Side-chain changes in a nanobody against a Salinicoccus FeS cluster biogenesis protein

The target was an FeS cluster biogenesis domain-containing protein from Salinicoccus.

Target sequence: MLKVTDNAVNWMKEELDPENGQGVNIYVRYGGETQLKQGFSPALTVDTIPDDSKVFEYDGIDIFIKESDLWYFEDSELTVDVNDQEEIAFADN

Starting nanobody, numbered sequentially along the chain: QLQLVESGGGLVQAGGSMRLSCAASRNIATFIVGWHRQAPGKQRELVAKIDGDTTDYADSVKGRFTISRDNTKNTVYLQMNSLKVEDTAVYYCAARQRYVDHFYWGQGTQVTVSS

Predicted structure:
Amino acid sequence: MLKVTDNAVNWMKEELDPENGQGVNIYVRYGGETQLKQGFSPALTVDTIPDDSKVFEYDGIDIFIKESDLWYFEDSELTVDVNDQEEIAFADN
Amino acid sequence: QLQLVESGGGLVQAGGSMRLSCAASRNIATFIVGWHRQAPGKQRELVAKIDGDTTDYADSVKGRFTISRDNTKNTVYLQMNSLKVEDTAVYYCAARQRYVDHFYWGQGTQVTVSS
């Protein structure tokens, strides 16, 4: 299952600061730099939290994965972290 | 936290040239950066994008506009040649990180092309 570091949570608060009812959506895109499954890559954005999402609460911020994207993450060892350039990175464990 | 400031706009005669600059408050070497423009009464449109060494352009500006970056100055440029009246717009710089679908926008710079 996906893991999110304290550094990534702090980055999300500072850079994204979701409003009430919104969270950080971690999702899968076709294309990009492939991770885990060929032809797909993870990404994140701010969006309204759907009722059927898997939600993780992290110190005042909601991070969620839509049910339609769980296939990508549920058996993964990906970690959401912040690299030395203060950029979000998805790292294989 | 990333701030983008556009500069270099102004009035120019048709057929002329102008260079826009987008100065970033921190390193954006790994960011996907684009120039967008919005003419009065029209929707904002992407005109040029740079992603690493790859550039892409709208058909309406191909061969006339060139996007480039200087990572030592945290700055992205738009060189605009053979300007036309239809290029008149507010030009905006936008940037995002590769894995983050969240854009940072500048406030825009006006480009006015007179005949």

Every structure and every effect on binding described here was computed rather than measured.

1. The first variant made Arg98Lys + Tyr104His in the binder's CDR3 loop, where Arg98 had grazed target Arg29 and Tyr104 had hydrogen-bonded to target Glu15. Predicted binding stayed level, so the starting nanobody remained the working design. Lys98 formed a salt bridge with target Glu33 and a backbone hydrogen bond to target Arg29, while His104 hardly reached Glu15. The gains and the loss may have cancelled.

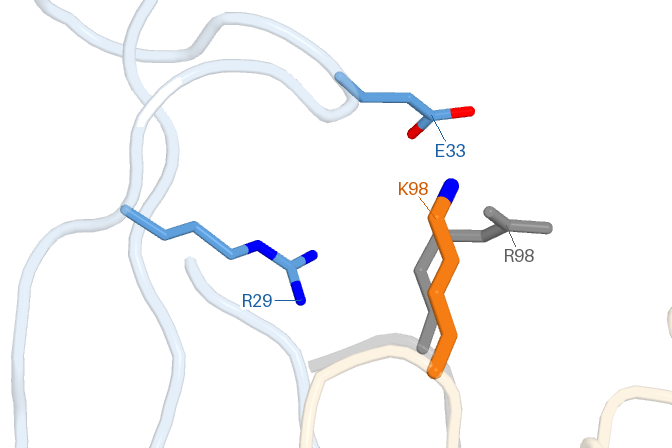
Arg98Lys, with the old side chain in gray, the new one in orange, and target Arg29 and Glu33 in blue. These views use one predicted model apiece and draw its polar contacts as dashes; only those that persist from model to model count as bonds in the text.

2. Gln97Pro + His102Tyr replaced a glutamine that lay against target Glu87 and hydrogen-bonded to the backbone of target Ile88, and a histidine that rested on target Leu16. The pair reduced predicted affinity and was dropped. Pro97 touched target Trp11 instead, and Tyr102 reached target Val46 as well as Leu16. Proline's side chain cannot hydrogen-bond, a plausible cost, although neither change was tested alone.

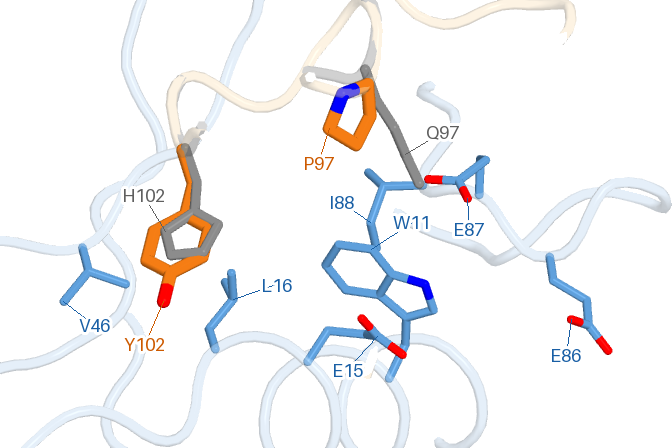
Gln97Pro + His102Tyr, with target Trp11, Leu16, Val46, Glu87 and Ile88.

3. Tyr99Phe removed the hydroxyl from a residue that leaned on target Phe90 and shared a backbone-to-backbone hydrogen bond with target Leu44. The variant was expected to equal the working design and was not adopted. Phenylalanine preserved both contacts, suggesting that the hydroxyl added little in this setting.

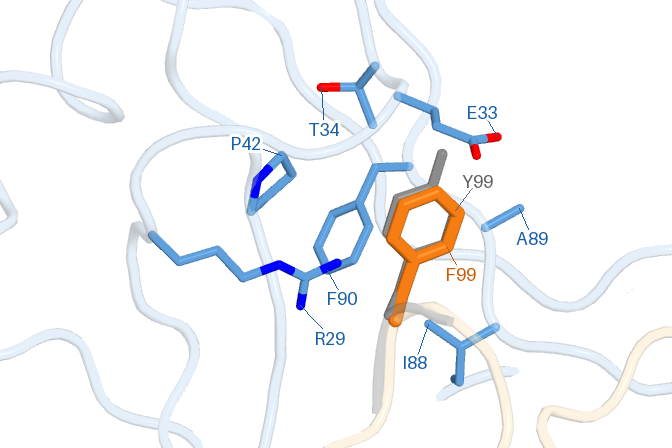
Tyr99Phe among target residues including Arg29, Glu33, Pro42 and Phe90.

4. Phe31Asp + Tyr99Leu altered the same tyrosine together with a CDR1 phenylalanine that only brushed target Glu87. This did essentially nothing to modelled binding, and the working design stood. Leu99 kept the contacts with target Leu44 and Phe90, so an aromatic ring seemed unnecessary there. Asp31 put a negative charge near Glu87, and binder Arg26 lost its salt bridge to target Glu15. The contacts did not explain why these drawbacks were tolerated.

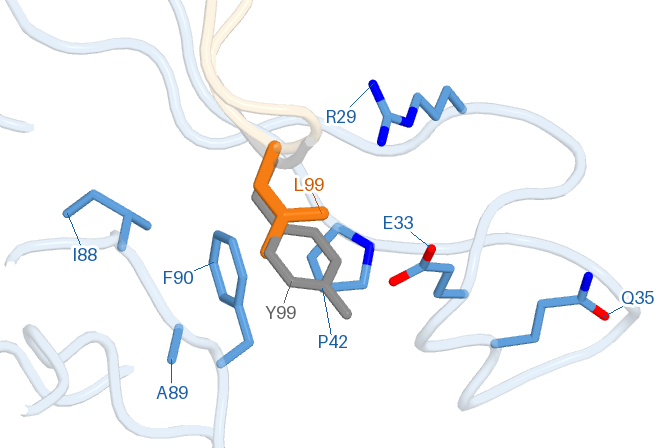
Tyr99Leu, with target Arg29, Pro42, Ile88 and Phe90.

5. Arg96Trp removed a binder arginine that sat near the similarly charged target Arg29. With this change, binding was predicted to be comparable, and it was not kept. Trp96 found no lasting contact, and hydrogen bonds from binder Gln1, Thr30 and Gln97 disappeared, though Tyr104 gained one. Any relief of repulsion may have been offset by those losses.

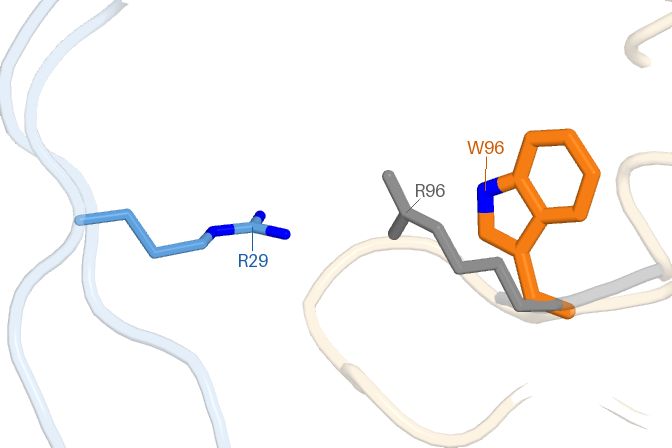
Arg96Trp, shown with target Arg29.

6. Val33Leu + Gln97Arg changed a CDR1 valine with no stable target contact and the glutamine that met target Glu87 and Ile88. The prediction classed the variant as affinity-neutral, leaving the working design unchanged. Leu33 likewise stayed out of contact. Arg97 lay against target Trp11, Glu86 and Ile88, forming a salt bridge with Glu86 and a hydrogen bond to its backbone. One long polar side chain could apparently stand in for another.

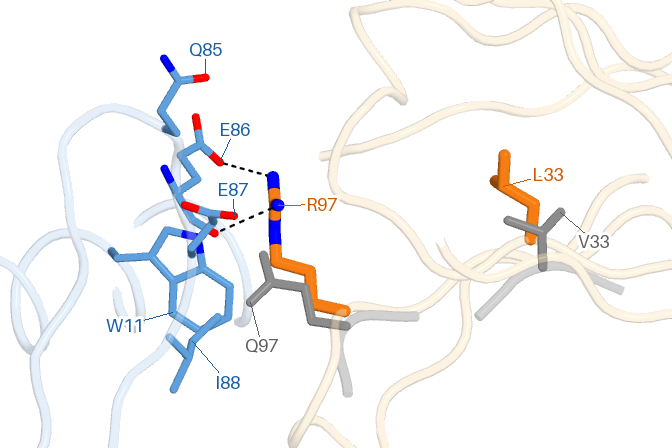
Val33Leu + Gln97Arg, with target Trp11, Glu86, Glu87 and Ile88.

7. Arg96Asp + Tyr99Ile reversed the charge near target Arg29 and replaced the tyrosine that contacted target Leu44 and Phe90. Predicted binding dropped sharply, and the variant was discarded. The binder could not be placed reliably, so no contacts explained the result. Isoleucine branches close to the backbone and might have disturbed the pairing with Leu44, but the aspartate could equally have upset the loop.

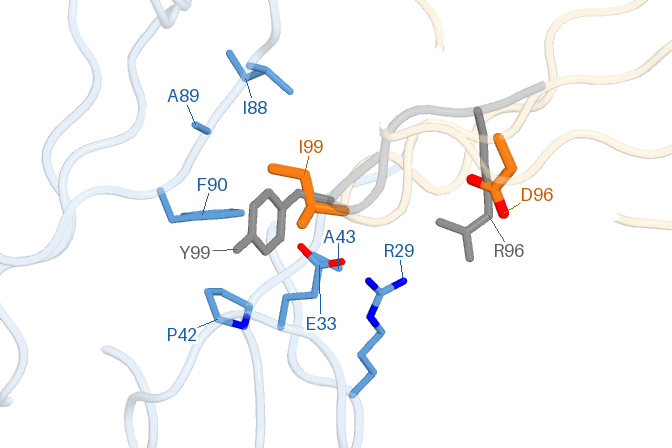
Arg96Asp + Tyr99Ile, with target Arg29, Glu33, Ala43 and Phe90.

8. His102Phe + Tyr104Lys changed the histidine on target Leu16 and the tyrosine bonded to target Glu15. The substitutions enhanced predicted affinity, and this variant became the working design. Phe102 spanned target Leu16 and Val46, while Lys104 formed a salt bridge with Glu15 and a hydrogen bond to its backbone. Binder Arg26 traded its own bridge to Glu15 for bonds to the backbone of target Gln85 and Glu86. A nonpolar ring on a hydrophobic patch and a positive charge beside an acid both made chemical sense, but their contributions could not be separated.

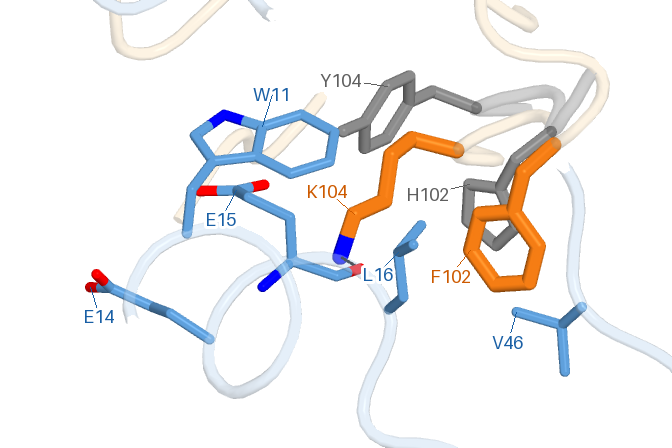
His102Phe + Tyr104Lys, with target Glu15, Leu16 and Val46.

9. Phe31Met + Arg98Pro replaced a phenylalanine that now rested on target Glu87 and an arginine whose backbone hydrogen-bonded to target Arg29. The variant was expected to surpass the working design, and both changes were carried forward. Pro98 kept the backbone bond, Met31 had no persistent contact, and binder Arg26 regained its salt bridge to target Glu15. Proline may have stiffened the loop while removing a positive charge near Arg29, although a contribution from Met31 could not be excluded.

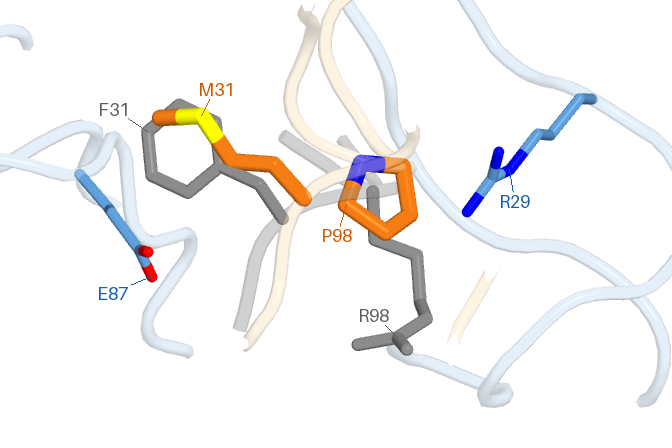
Phe31Met + Arg98Pro, with target Arg29 and Glu87.

10. Arg26Phe + Asp101Gly removed an arginine that bridged target Glu15 and Glu86, and an aspartate whose backbone bonded to target Leu44 and Thr45. The computed effect was a large reduction in binding, and neither change was kept. No trustworthy arrangement of the complex emerged. Phenylalanine cannot form salt bridges and glycine makes a backbone more flexible, so either could have been responsible.

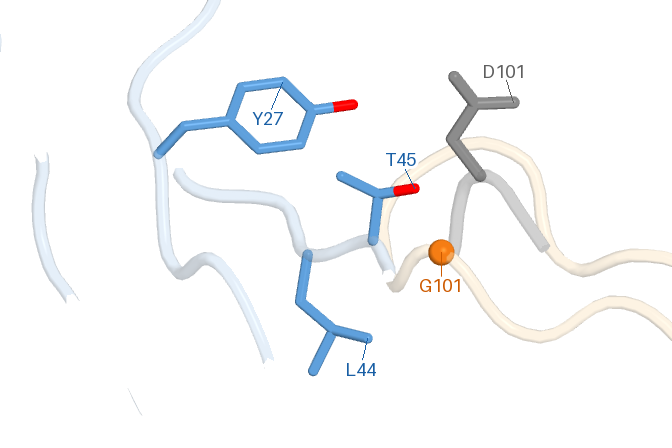
Asp101Gly, overlaid on the earlier design's pose, with target Tyr27, Leu44 and Thr45.

11. Phe102His + Lys104Tyr restored two starting residues, replacing the ring on target Leu16 and Val46 and the lysine bonded to the backbone of target Glu15. With these changes, binding was predicted to be far poorer, so the working design stood. His102 touched Leu16 but not Val46, and Tyr104 bonded to the side chain of Glu15 rather than its backbone. The reversal suggested that the phenylalanine and lysine pair still mattered with Met31 and Pro98 in place.

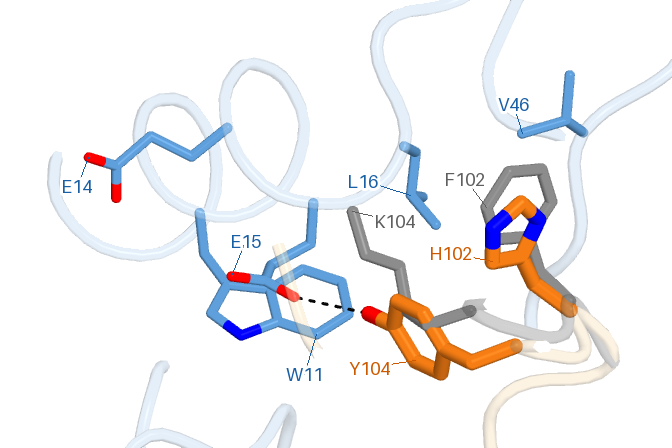
Phe102His + Lys104Tyr, with target Glu15, Leu16 and Val46.

12. Phe102Leu + Lys104Tyr changed the same partners of target Leu16, Val46 and Glu15. The prediction classed it as affinity-reducing, and it was set aside. Leu102 reached only Val46, Tyr104 again bonded to the Glu15 side chain, and binder Arg26 lost its salt bridge to target Glu86. The loss was smaller than in the preceding variant, which differed only at position 102, hinting that a nonpolar side chain suited this patch better than histidine.

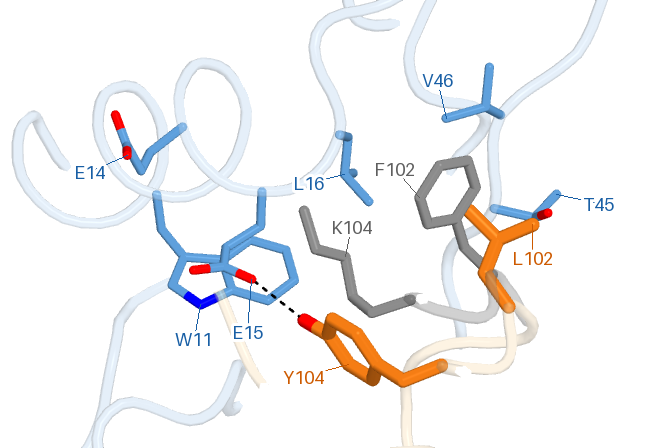
Phe102Leu + Lys104Tyr, with target Glu15, Leu16, Thr45 and Val46.

13. Tyr99Gln replaced a tyrosine that by now lay against target Arg29 and hydrogen-bonded to target Glu33, while still pairing with the backbone of target Leu44. Predicted binding rose, and the change entered the working design. Gln99 retained that pairing, rested on target Phe90 and added a hydrogen bond to the backbone of target Pro42. Its slim, flexible side chain and amide tip probably supplied a polar contact that the phenylalanine and leucine tried earlier could not.

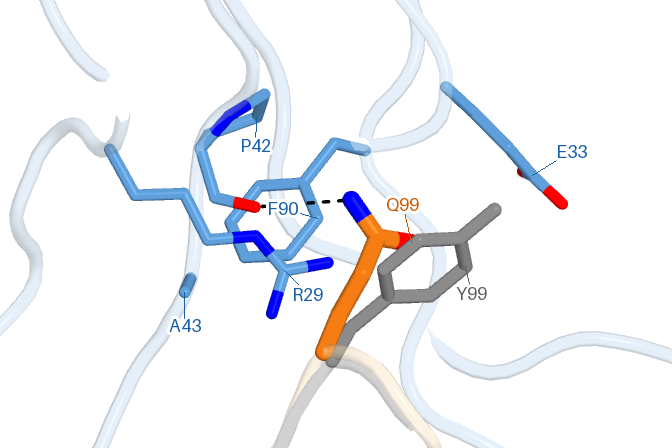
Tyr99Gln, with target Arg29, Glu33, Pro42, Ala43 and Phe90.

14. Asp101Tyr + Phe102Trp enlarged two neighbours, one bonded through its backbone to target Leu44 and Thr45, the other seated on target Leu16 and Val46. The substitutions greatly reduced predicted affinity and were rejected. Tyr101 kept only the Leu44 bond, Trp102 made no stable contact, and binder Arg26 let go of target Glu86. The added bulk probably did not fit this stretch of the interface.

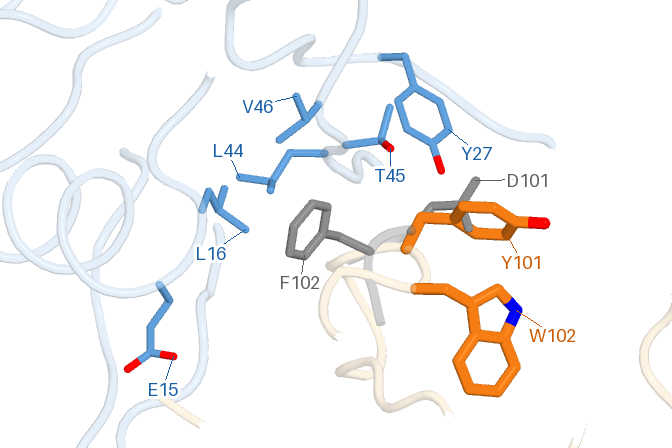
Asp101Tyr + Phe102Trp, with target Leu16, Tyr27, Leu44, Thr45 and Val46.

15. Arg26Lys + Lys104His changed the arginine spanning target Glu15 and Glu86 and the lysine bonded to the Glu15 backbone. The variant was expected to fall short of the working design and was not adopted. Lys26 bridged only Glu15, whereas His104 bonded to both the backbone and side chain of that residue. Losing Glu86 was a likely cost, since lysine lacks the broad charged group that helps arginine engage separate partners, but His104 would also carry less positive charge.

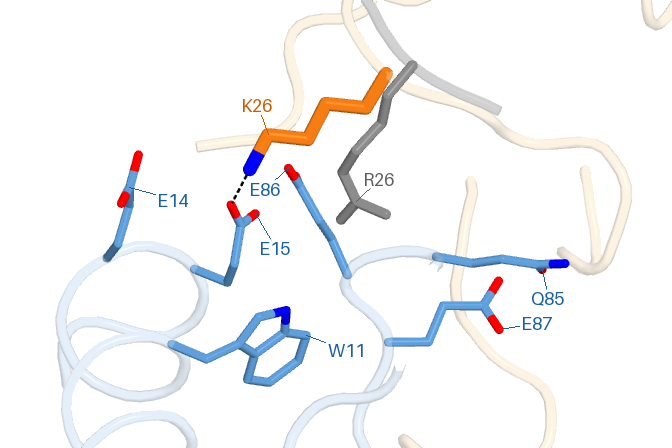
Arg26Lys, with target Glu14, Glu15, Gln85 and Glu86.

16. Gln99Phe + Lys104Tyr replaced the glutamine that contacted target Pro42, Leu44 and Phe90, along with the lysine at target Glu15. The effect on modelled binding was a steep reduction, and the working design was retained. Phe99 kept the Leu44 pairing and spread over target Ala43, Ile88, Ala89 and Phe90, but lost the Pro42 bond. Tyr104 bonded to the side chain of Glu15 instead of its backbone. Wider nonpolar contact apparently did not make up for the lost bonds to the target's backbone.

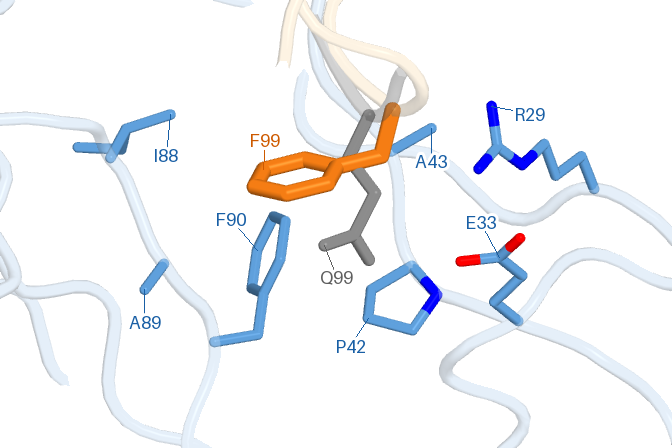
Gln99Phe, with target Pro42, Ala43, Ile88, Ala89 and Phe90.

The best design overall was variant 13, carrying Phe31Met + Arg98Pro + Tyr99Gln + His102Phe + Tyr104Lys. It was predicted to bind far better than the starting nanobody, and its interface was modelled with confidence.

Final sequence: QLQLVESGGGLVQAGGSMRLSCAASRNIATMIVGWHRQAPGKQRELVAKIDGDTTDYADSVKGRFTISRDNTKNTVYLQMNSLKVEDTAVYYCAARQPQVDFFKWGQGTQVTVSS

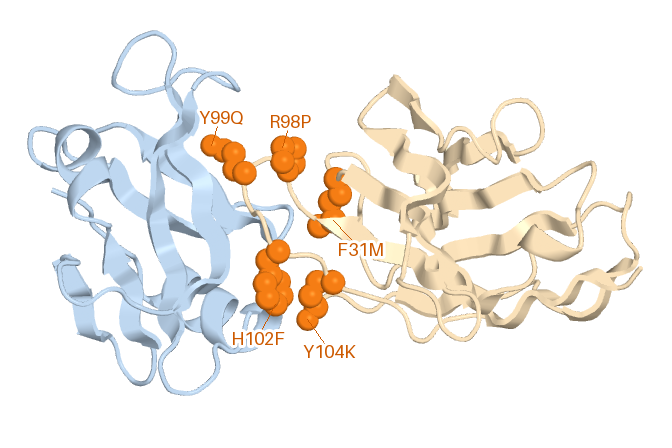
The whole final complex, with the target in pale blue, the binder in pale orange and the side chains that differ from the start as orange spheres.

Against this target, the predictions favored a binder whose CDR3 paired with the strand around target Leu44 through the backbones of positions 99 and 101. Glutamine suited position 99, where it also reached the backbone of target Pro42. Binder Val100, which was never varied, covered target Trp11 and Leu44, and position 102 did best as a phenylalanine spanning target Leu16 and Val46. Position 97 accepted a long polar side chain, either glutamine or arginine. Proline at 98 was favored in combination with methionine at 31.

Beside the target's acidic residues, the predictions favored positive side chains: arginine at binder position 26 to bridge target Glu15 and Glu86, and lysine at 104 to meet the Glu15 backbone. They disfavored every variant that gave up Arg26, Asp101, Phe102 or Lys104, including one with larger rings at 101 and 102, as well as Gln97Pro + His102Tyr and Arg96Asp + Tyr99Ile. All of those losses came from paired changes, so they identified combinations to avoid more firmly than individual residues.